Mutating an antibody Fv against Lotharella dynein light chain

Target, dynein light chain from Lotharella: MSDAKRPEAKKPEAKKDQNLVVIKVCKMAENMADIAVKTMIEGLEQSNDLHQAADYVKKKFEADKFVDEASGEKISTKGVWHCCIGRKFGAFVTFAEGNYIQFYYRQLCVIIWKSS

Starting Fv, numbered sequentially along each chain: VH: QVQLVQSGGEVKKPGASVKVSCKASGYTSPNNVISWVRQAPGQGLEWMGWIDLNSGDTNYEQKFQGRVTMTTDTSTGTAYMELRSLTSDDTAVYYCARARLLYFENTLVLTMRVWGQGTTVTVSS VL: DIQLTQSPDSLAVSLGERATINCKSSQSLLNSNGEDYGLAWYQQKPGQPPKLLIYWASYRASGVPDRFSGSGSGTDFTLTISSLQAEDVAVYYCQQSYGGPVTFGGGTKVDIK

Computed backbone of the complex, before any changes:
Amino acid sequence: MSDAKRPEAKKPEAKKDQNLVVIKVCKMAENMADIAVKTMIEGLEQSNDLHQAADYVKKKFEADKFVDEASGEKISTKGVWHCCIGRKFGAFVTFAEGNYIQFYYRQLCVIIWKSS
Amino acid sequence: QVQLVQSGGEVKKPGASVKVSCKASGYTSPNNVISWVRQAPGQGLEWMGWIDLNSGDTNYEQKFQGRVTMTTDTSTGTAYMELRSLTSDDTAVYYCARARLLYFENTLVLTMRVWGQGTTVTVSS
Amino acid sequence: DIQLTQSPDSLAVSLGERATINCKSSQSLLNSNGEDYGLAWYQQKPGQPPKLLIYWASYRASGVPDRFSGSGSGTDFTLTISSLQAEDVAVYYCQQSYGGPVTFGGGTKVDIK
């Protein structure tokens, strides 16, 4: 596997389309990060209004009904959640440990976190 | 639950090709791909590449570029890996794995969360 | 390509004792935020496929016992089994995906002494 041969750049344009998700900061378990991204995309697909998309994410998380698709185990999202979506903004928030993610999707910056 | 079921073992002659199937069941998010990893007898793990079940996009390890083709059948949720021009060095167990592919700025992260049972390919004269 | 060197190649540990496995990367795996998301650990028992134990250097996968922990940063990473059990006899592999093609360490075989 690891030979000295020069590989093609994996620096990947492998998923260059408009559906690319780029995580900037992740302070949550991988399965929770997955549902955060997936839920945000669902919200954006259902509404052109960013406020409605953010509301969708908040309500889905607070419903606390997520299941890890690989293991079948519940992913707890119990608590008060928040979602911020925009193209250019600064934000610094206090969050419950292990319950924060910031990512880019379609040139939108998305932050999802739990205050408790 | 996500499960991966692979096709059965095969015995091939040098110069032949093999096509291994990997049926993925259950829902998948847009950040998931099927990664292929092989393991020669008594050896470690060797990554071959991945394919996105939805888009068909592929990324092959350079060693296999030109000899491997990964494809999908989206109607059945099945990924395929075909390896051509087999030699005895290709004797191995071939695994598919459902992997999460995440981009962290300039960093690609691939985590293989669920593995198939493996498909033994034996190449002998 | 980034090479991962595991040490030792094999080790024998008494039941209930601590097992320590090292993985050294030829290049730093730190991202621009100082985080090591590109390092994972897998367990492979005889005749079985690999199983994810640790992702992002230190996060335990679902269903993995607390005795398994990952630590380290940059180029030096450690998998620790705090109290070895009989079912932990396996080969352990580290894996990176930070620097291009995915690569694995050579494996560390863990046996009961």

All structures and binding effects described here were computed, and none was measured.

Mutant 1. Heavy N31L with heavy L102M ranked far better than the starting design. Heavy N31 had made no steady contact, whereas the leucine packed against target V21 and V37. Heavy M102 kept its predecessor's contact with target I23 and also reached E30. The pose shifted, and heavy Y27 and T28 gained hydrogen bonds to target D34 and K38, respectively. Covering more nonpolar surface probably helped, though neither mutation was tested alone. The pair became the baseline.

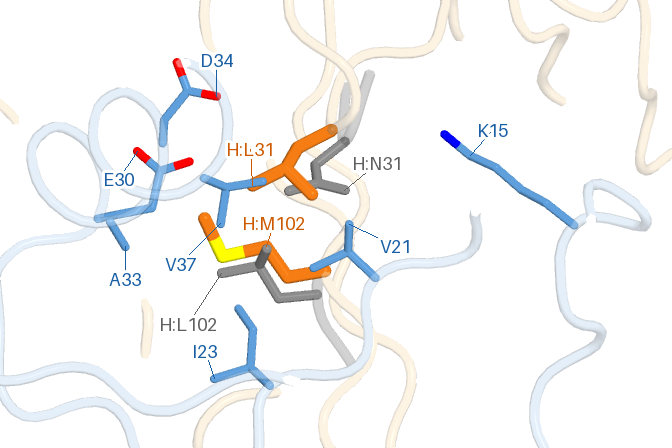
Heavy N31L and L102M near target V21, I23, E30 and V37, with old side chains gray, new ones orange and target residues blue. In every panel, a dashed line is a polar contact in that particular model; the text counts only contacts that most of the models share.

Mutant 2. With heavy R100L and Y103R, predicted affinity was higher. Heavy position 100 gave up salt bridges to target E30, D34 and E69 but still packed against the first two. Heavy R103 lost the tyrosine's contact with target L20, keeping V22 and the backbone hydrogen bond to I23. Packing may have mattered more than charge pairing on this acidic helix, since burying charges costs them their hydration. Both mutations were carried forward.

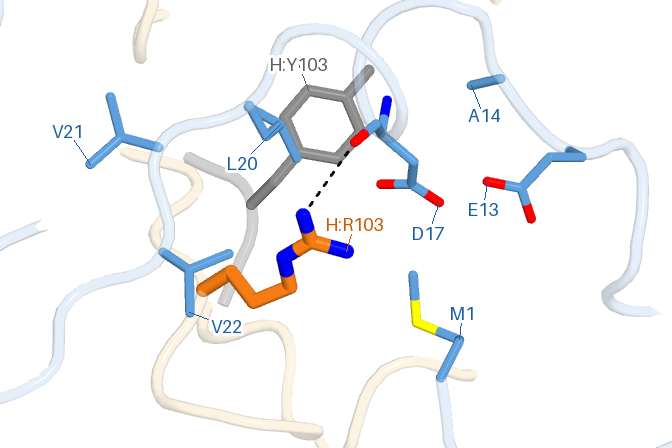
Heavy Y103R with target L20, V21 and V22.

Mutant 3. Heavy S29D, heavy L108I and light P101V ranked about level with the baseline, which was kept. Heavy D29 exchanged the serine's hydrogen bond to target D34 for a salt bridge to K38, but sat near the negative charges of D34 and E69. Attraction and repulsion may have cancelled. The other two positions made no steady contact before or after.

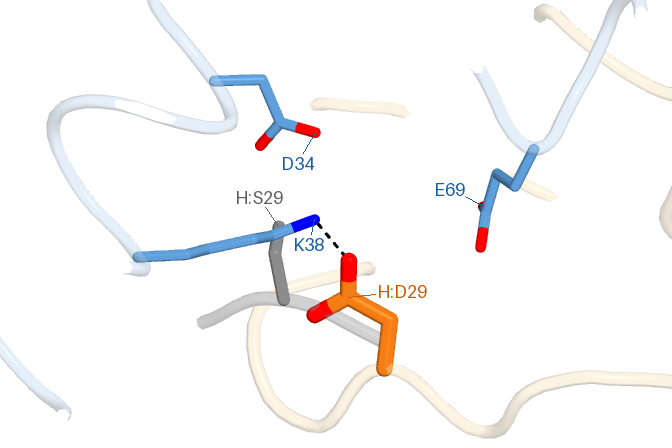
Heavy S29D among target D34, K38 and E69.

Mutant 4. Heavy F104D plus light P101I gave much lower predicted affinity and was dropped. Heavy F104 had rested against target I23, while the aspartate only grazed V22 and I23 in a shifted pose. Light position 101 still had no steady partner, so the likelier cause was replacing an aromatic ring with a charge beside a hydrophobic strand.

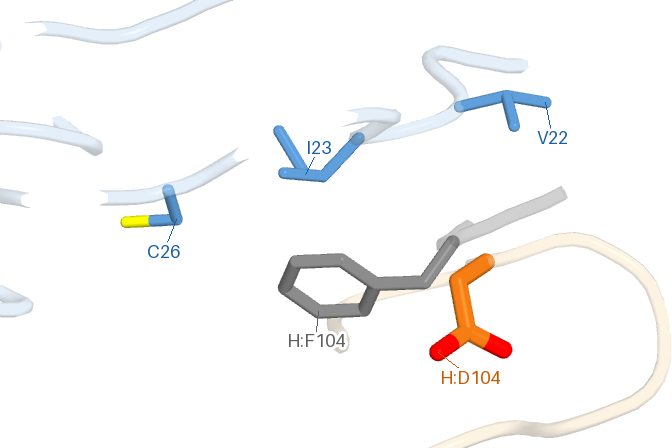
Heavy F104D beside target V22, I23 and C26.

Mutant 5. Heavy G26D, N59Y and L100M left predicted affinity essentially unchanged. Heavy M100 packed against target E30 and D34 as leucine had, suggesting that either nonpolar side chain could serve. Heavy Y59 made new contacts with target K5, R6 and P7, without net benefit, and heavy D26 found no lasting partner. The baseline stayed.

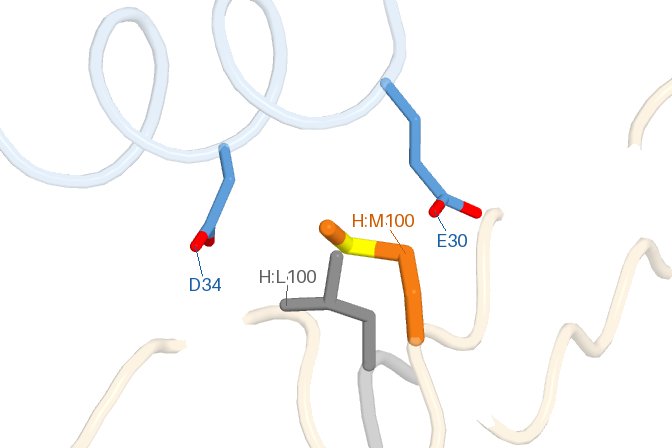
Heavy L100M with target E30 and D34.

Mutant 6. Light Y55R and Y59W together ranked far worse and were discarded. Light R55 formed a salt bridge with target E30, but the tyrosine's hydrogen bond to that residue's backbone disappeared, as did the bond from heavy T111 to E30. Light position 59 only brushed the target with either ring. The pose shifted, so the new charge pair may have come at the expense of the surrounding fit.

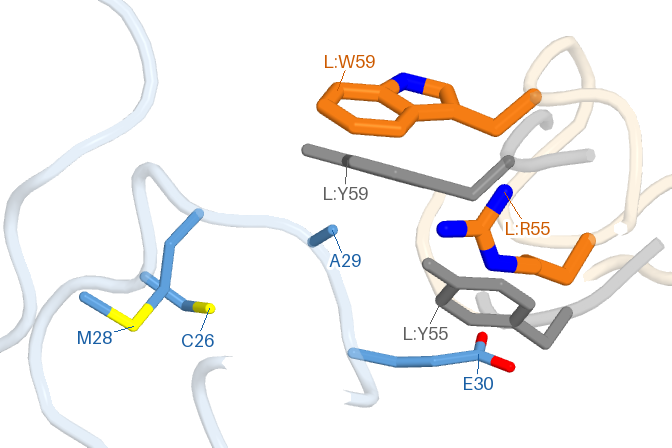
Light Y55R and Y59W near target C26, M28, A29 and E30.

Mutant 7. For heavy S29Y with L100N, predicted affinity was much lower. Heavy Y29 lay against target Q18 and K38 but lost the serine's hydrogen bond to D34. Heavy N100 hydrogen-bonded to target E30 and D34, yet packed only against E30. As the pose moved, heavy P30 lost target I41 and heavy L31 lost target V37. The new polar bonds apparently failed to repay the lost packing, and neither mutation was kept.

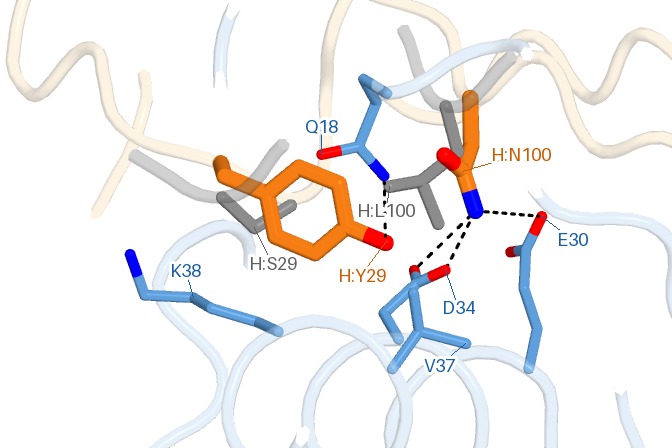
Heavy S29Y and L100N with target Q18, E30, D34, V37 and K38.

Mutant 8. Heavy F104D, this time with light S62Y, ranked far worse and was set aside. In the baseline, heavy F104 packed against target I23 and light S62 hydrogen-bonded to target E73. The mutant could not be placed reliably, so its contacts offered no explanation. A second large drop involving heavy F104D cast suspicion on that mutation without isolating it.

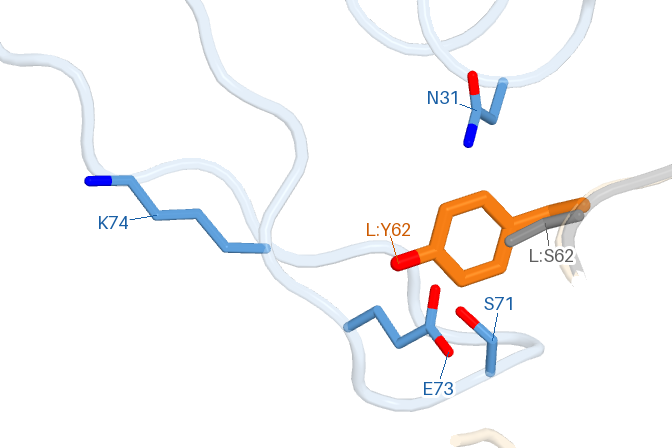
Light S62Y, laid onto the baseline pose, near target N31, S71, E73 and K74.

Mutant 9. Heavy P30H and M102K sharply lowered predicted affinity. Heavy P30 had packed against target K38 and I41, whereas histidine made only glancing contacts. Heavy M102 had nestled among target I23, E30, A33 and D34, and lysine replaced all this with a salt bridge to D34. The shifted pose also separated heavy L31 from target V37 and broke the salt bridge from heavy R98 to target E69. Lost packing along the helix was a plausible cause. The baseline was retained.

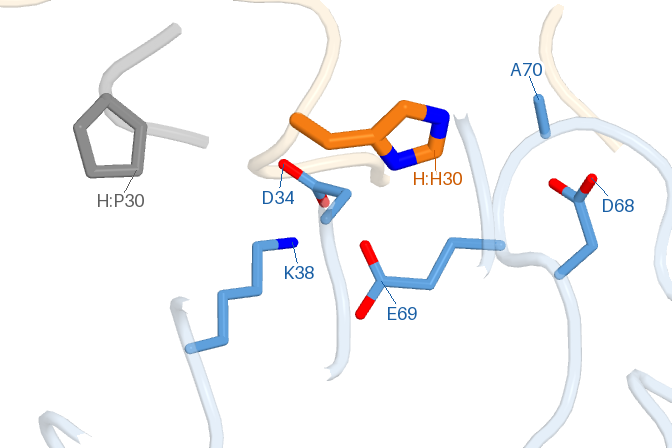
Heavy P30H near target D34, K38, D68, E69 and A70, with the old binder laid onto the new pose.

Mutant 10. Heavy D52N, heavy V109S and light Y37F ranked better. Their own contacts did not explain why: heavy N52 had no steady partner, heavy S109 only skimmed target E30, and light F37 stayed at the fringe of target C26. The benefit may have come through a shift in pose, in which heavy T28 gained hydrogen bonds to target K38 and E69 and heavy T111 packed against target E30. All three mutations entered the baseline.

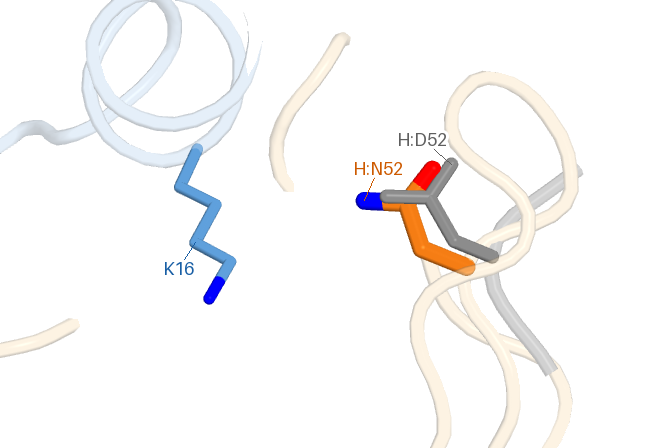
Heavy D52N with target K16.

Mutant 11. Heavy M102Q combined with light S62G had lower predicted affinity and was not adopted. Heavy Q102 held on to target I23 but lost E30, A33 and D34, while light G62 lost the hydrogen bond to target E73. Glutamine resembles methionine in length but is polar, so this result, like the lysine one, suggested a preference for a nonpolar side chain. The glycine could also have contributed.

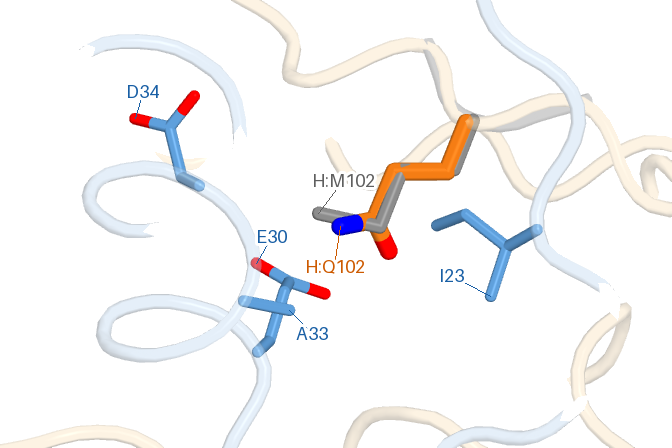
Heavy M102Q among target I23, E30, A33 and D34, with the old binder laid onto the new pose.

Mutant 12. Heavy V114F and light Y55N made little difference to the ranking, and the baseline stood. Heavy F114 added target E69 to the valine's contact with A70. Light N55 still packed against target E30 but lacked the hydrogen bond to its backbone, and heavy R113 lost its salt bridge to the same residue. Gains and losses may have balanced.

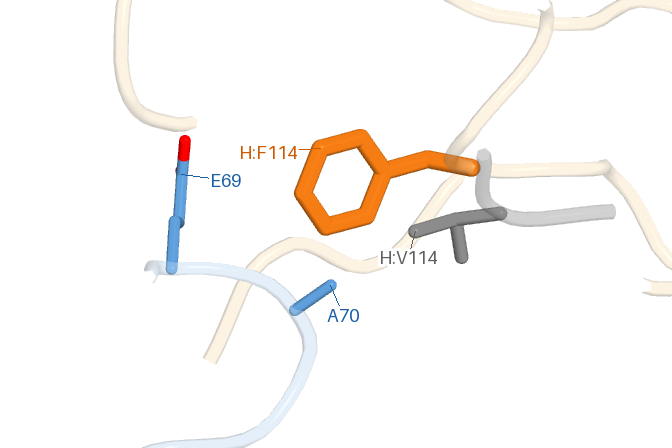
Heavy V114F beside target E69 and A70.

Mutant 13. Heavy R103W with light Y55D ranked worse and was not kept. Heavy W103 preserved the backbone hydrogen bond to target I23 while its packing moved from V22 to K11 and L20. Light D55 lost the hydrogen bond to the backbone of target E30 and placed a negative charge beside that glutamate. Repulsion was a likely contributor, although the tryptophan's effect could not be separated.

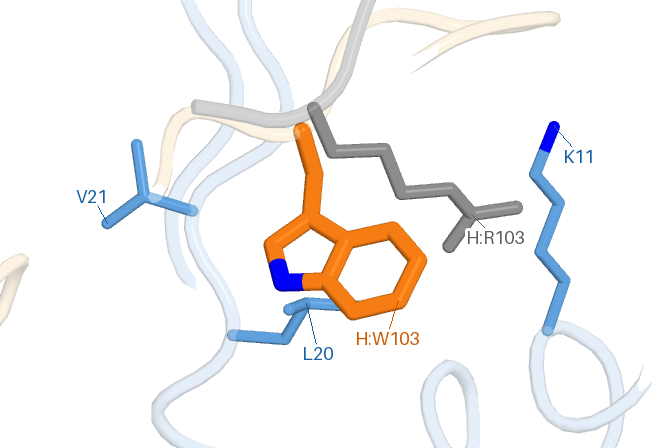
Heavy R103W near target K11, L20 and V21, with the old binder laid onto the new pose.

Mutant 14. After light F37L and S62T, predicted affinity was about the same. Light L37 lost an already marginal contact with target C26. Light T62 packed against target S71 and E73 in place of the serine's hydrogen bond, suggesting that this bond was replaceable. The baseline was unchanged.

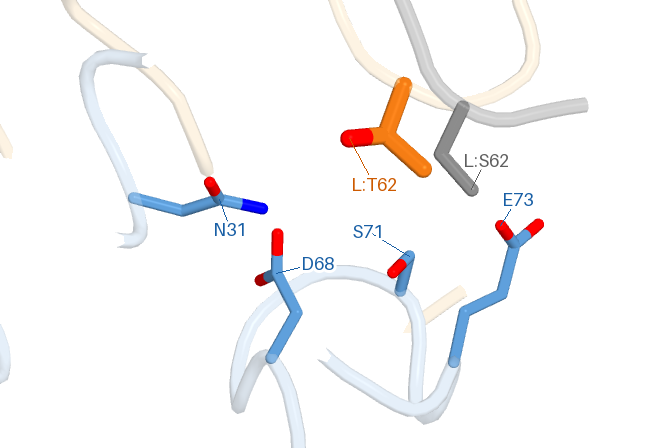
Light S62T with target N31, D68, S71 and E73.

The best design was mutant 10, which ranked far better than the start and had a confidently predicted interface. It carried heavy N31L, D52N, R100L, L102M, Y103R and V109S, plus light Y37F.

Final sequence: VH: QVQLVQSGGEVKKPGASVKVSCKASGYTSPLNVISWVRQAPGQGLEWMGWINLNSGDTNYEQKFQGRVTMTTDTSTGTAYMELRSLTSDDTAVYYCARALLMRFENTLSLTMRVWGQGTTVTVSS VL: DIQLTQSPDSLAVSLGERATINCKSSQSLLNSNGEDFGLAWYQQKPGQPPKLLIYWASYRASGVPDRFSGSGSGTDFTLTISSLQAEDVAVYYCQQSYGGPVTFGGGTKVDIK

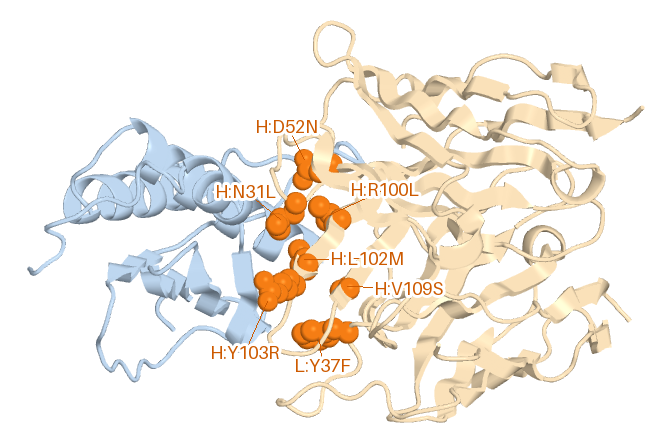
The whole final complex, with the target pale blue, the binder pale orange and side chains that differ from the start as orange spheres.

The predictions favored nonpolar packing across the target strand around I23 and the helix from E30 to I41. On the heavy chain, that meant proline at 30, leucine at 31, leucine or methionine at 100, methionine at 102 and phenylalanine at 104. Light W56 covered target C26, A29 and E30.

Polar contacts surrounded this packing. Heavy T28 and S29 hydrogen-bonded to target K38 and D34, and heavy position 103 paired with the backbone of target I23. Heavy R98, E105 and R113 formed salt bridges with target E69, K24 and E30, respectively, while heavy T111 and light Y55 also engaged target E30.

Because mutations always came in groups, preferences at single positions remained inferences. Within that limit, the predictions favored an uncharged residue at light 55 and serine or threonine at light 62. They argued against aspartate at heavy 104 and against polar or charged side chains at heavy 100 and 102, even where these offered a hydrogen bond or salt bridge to the acidic helix.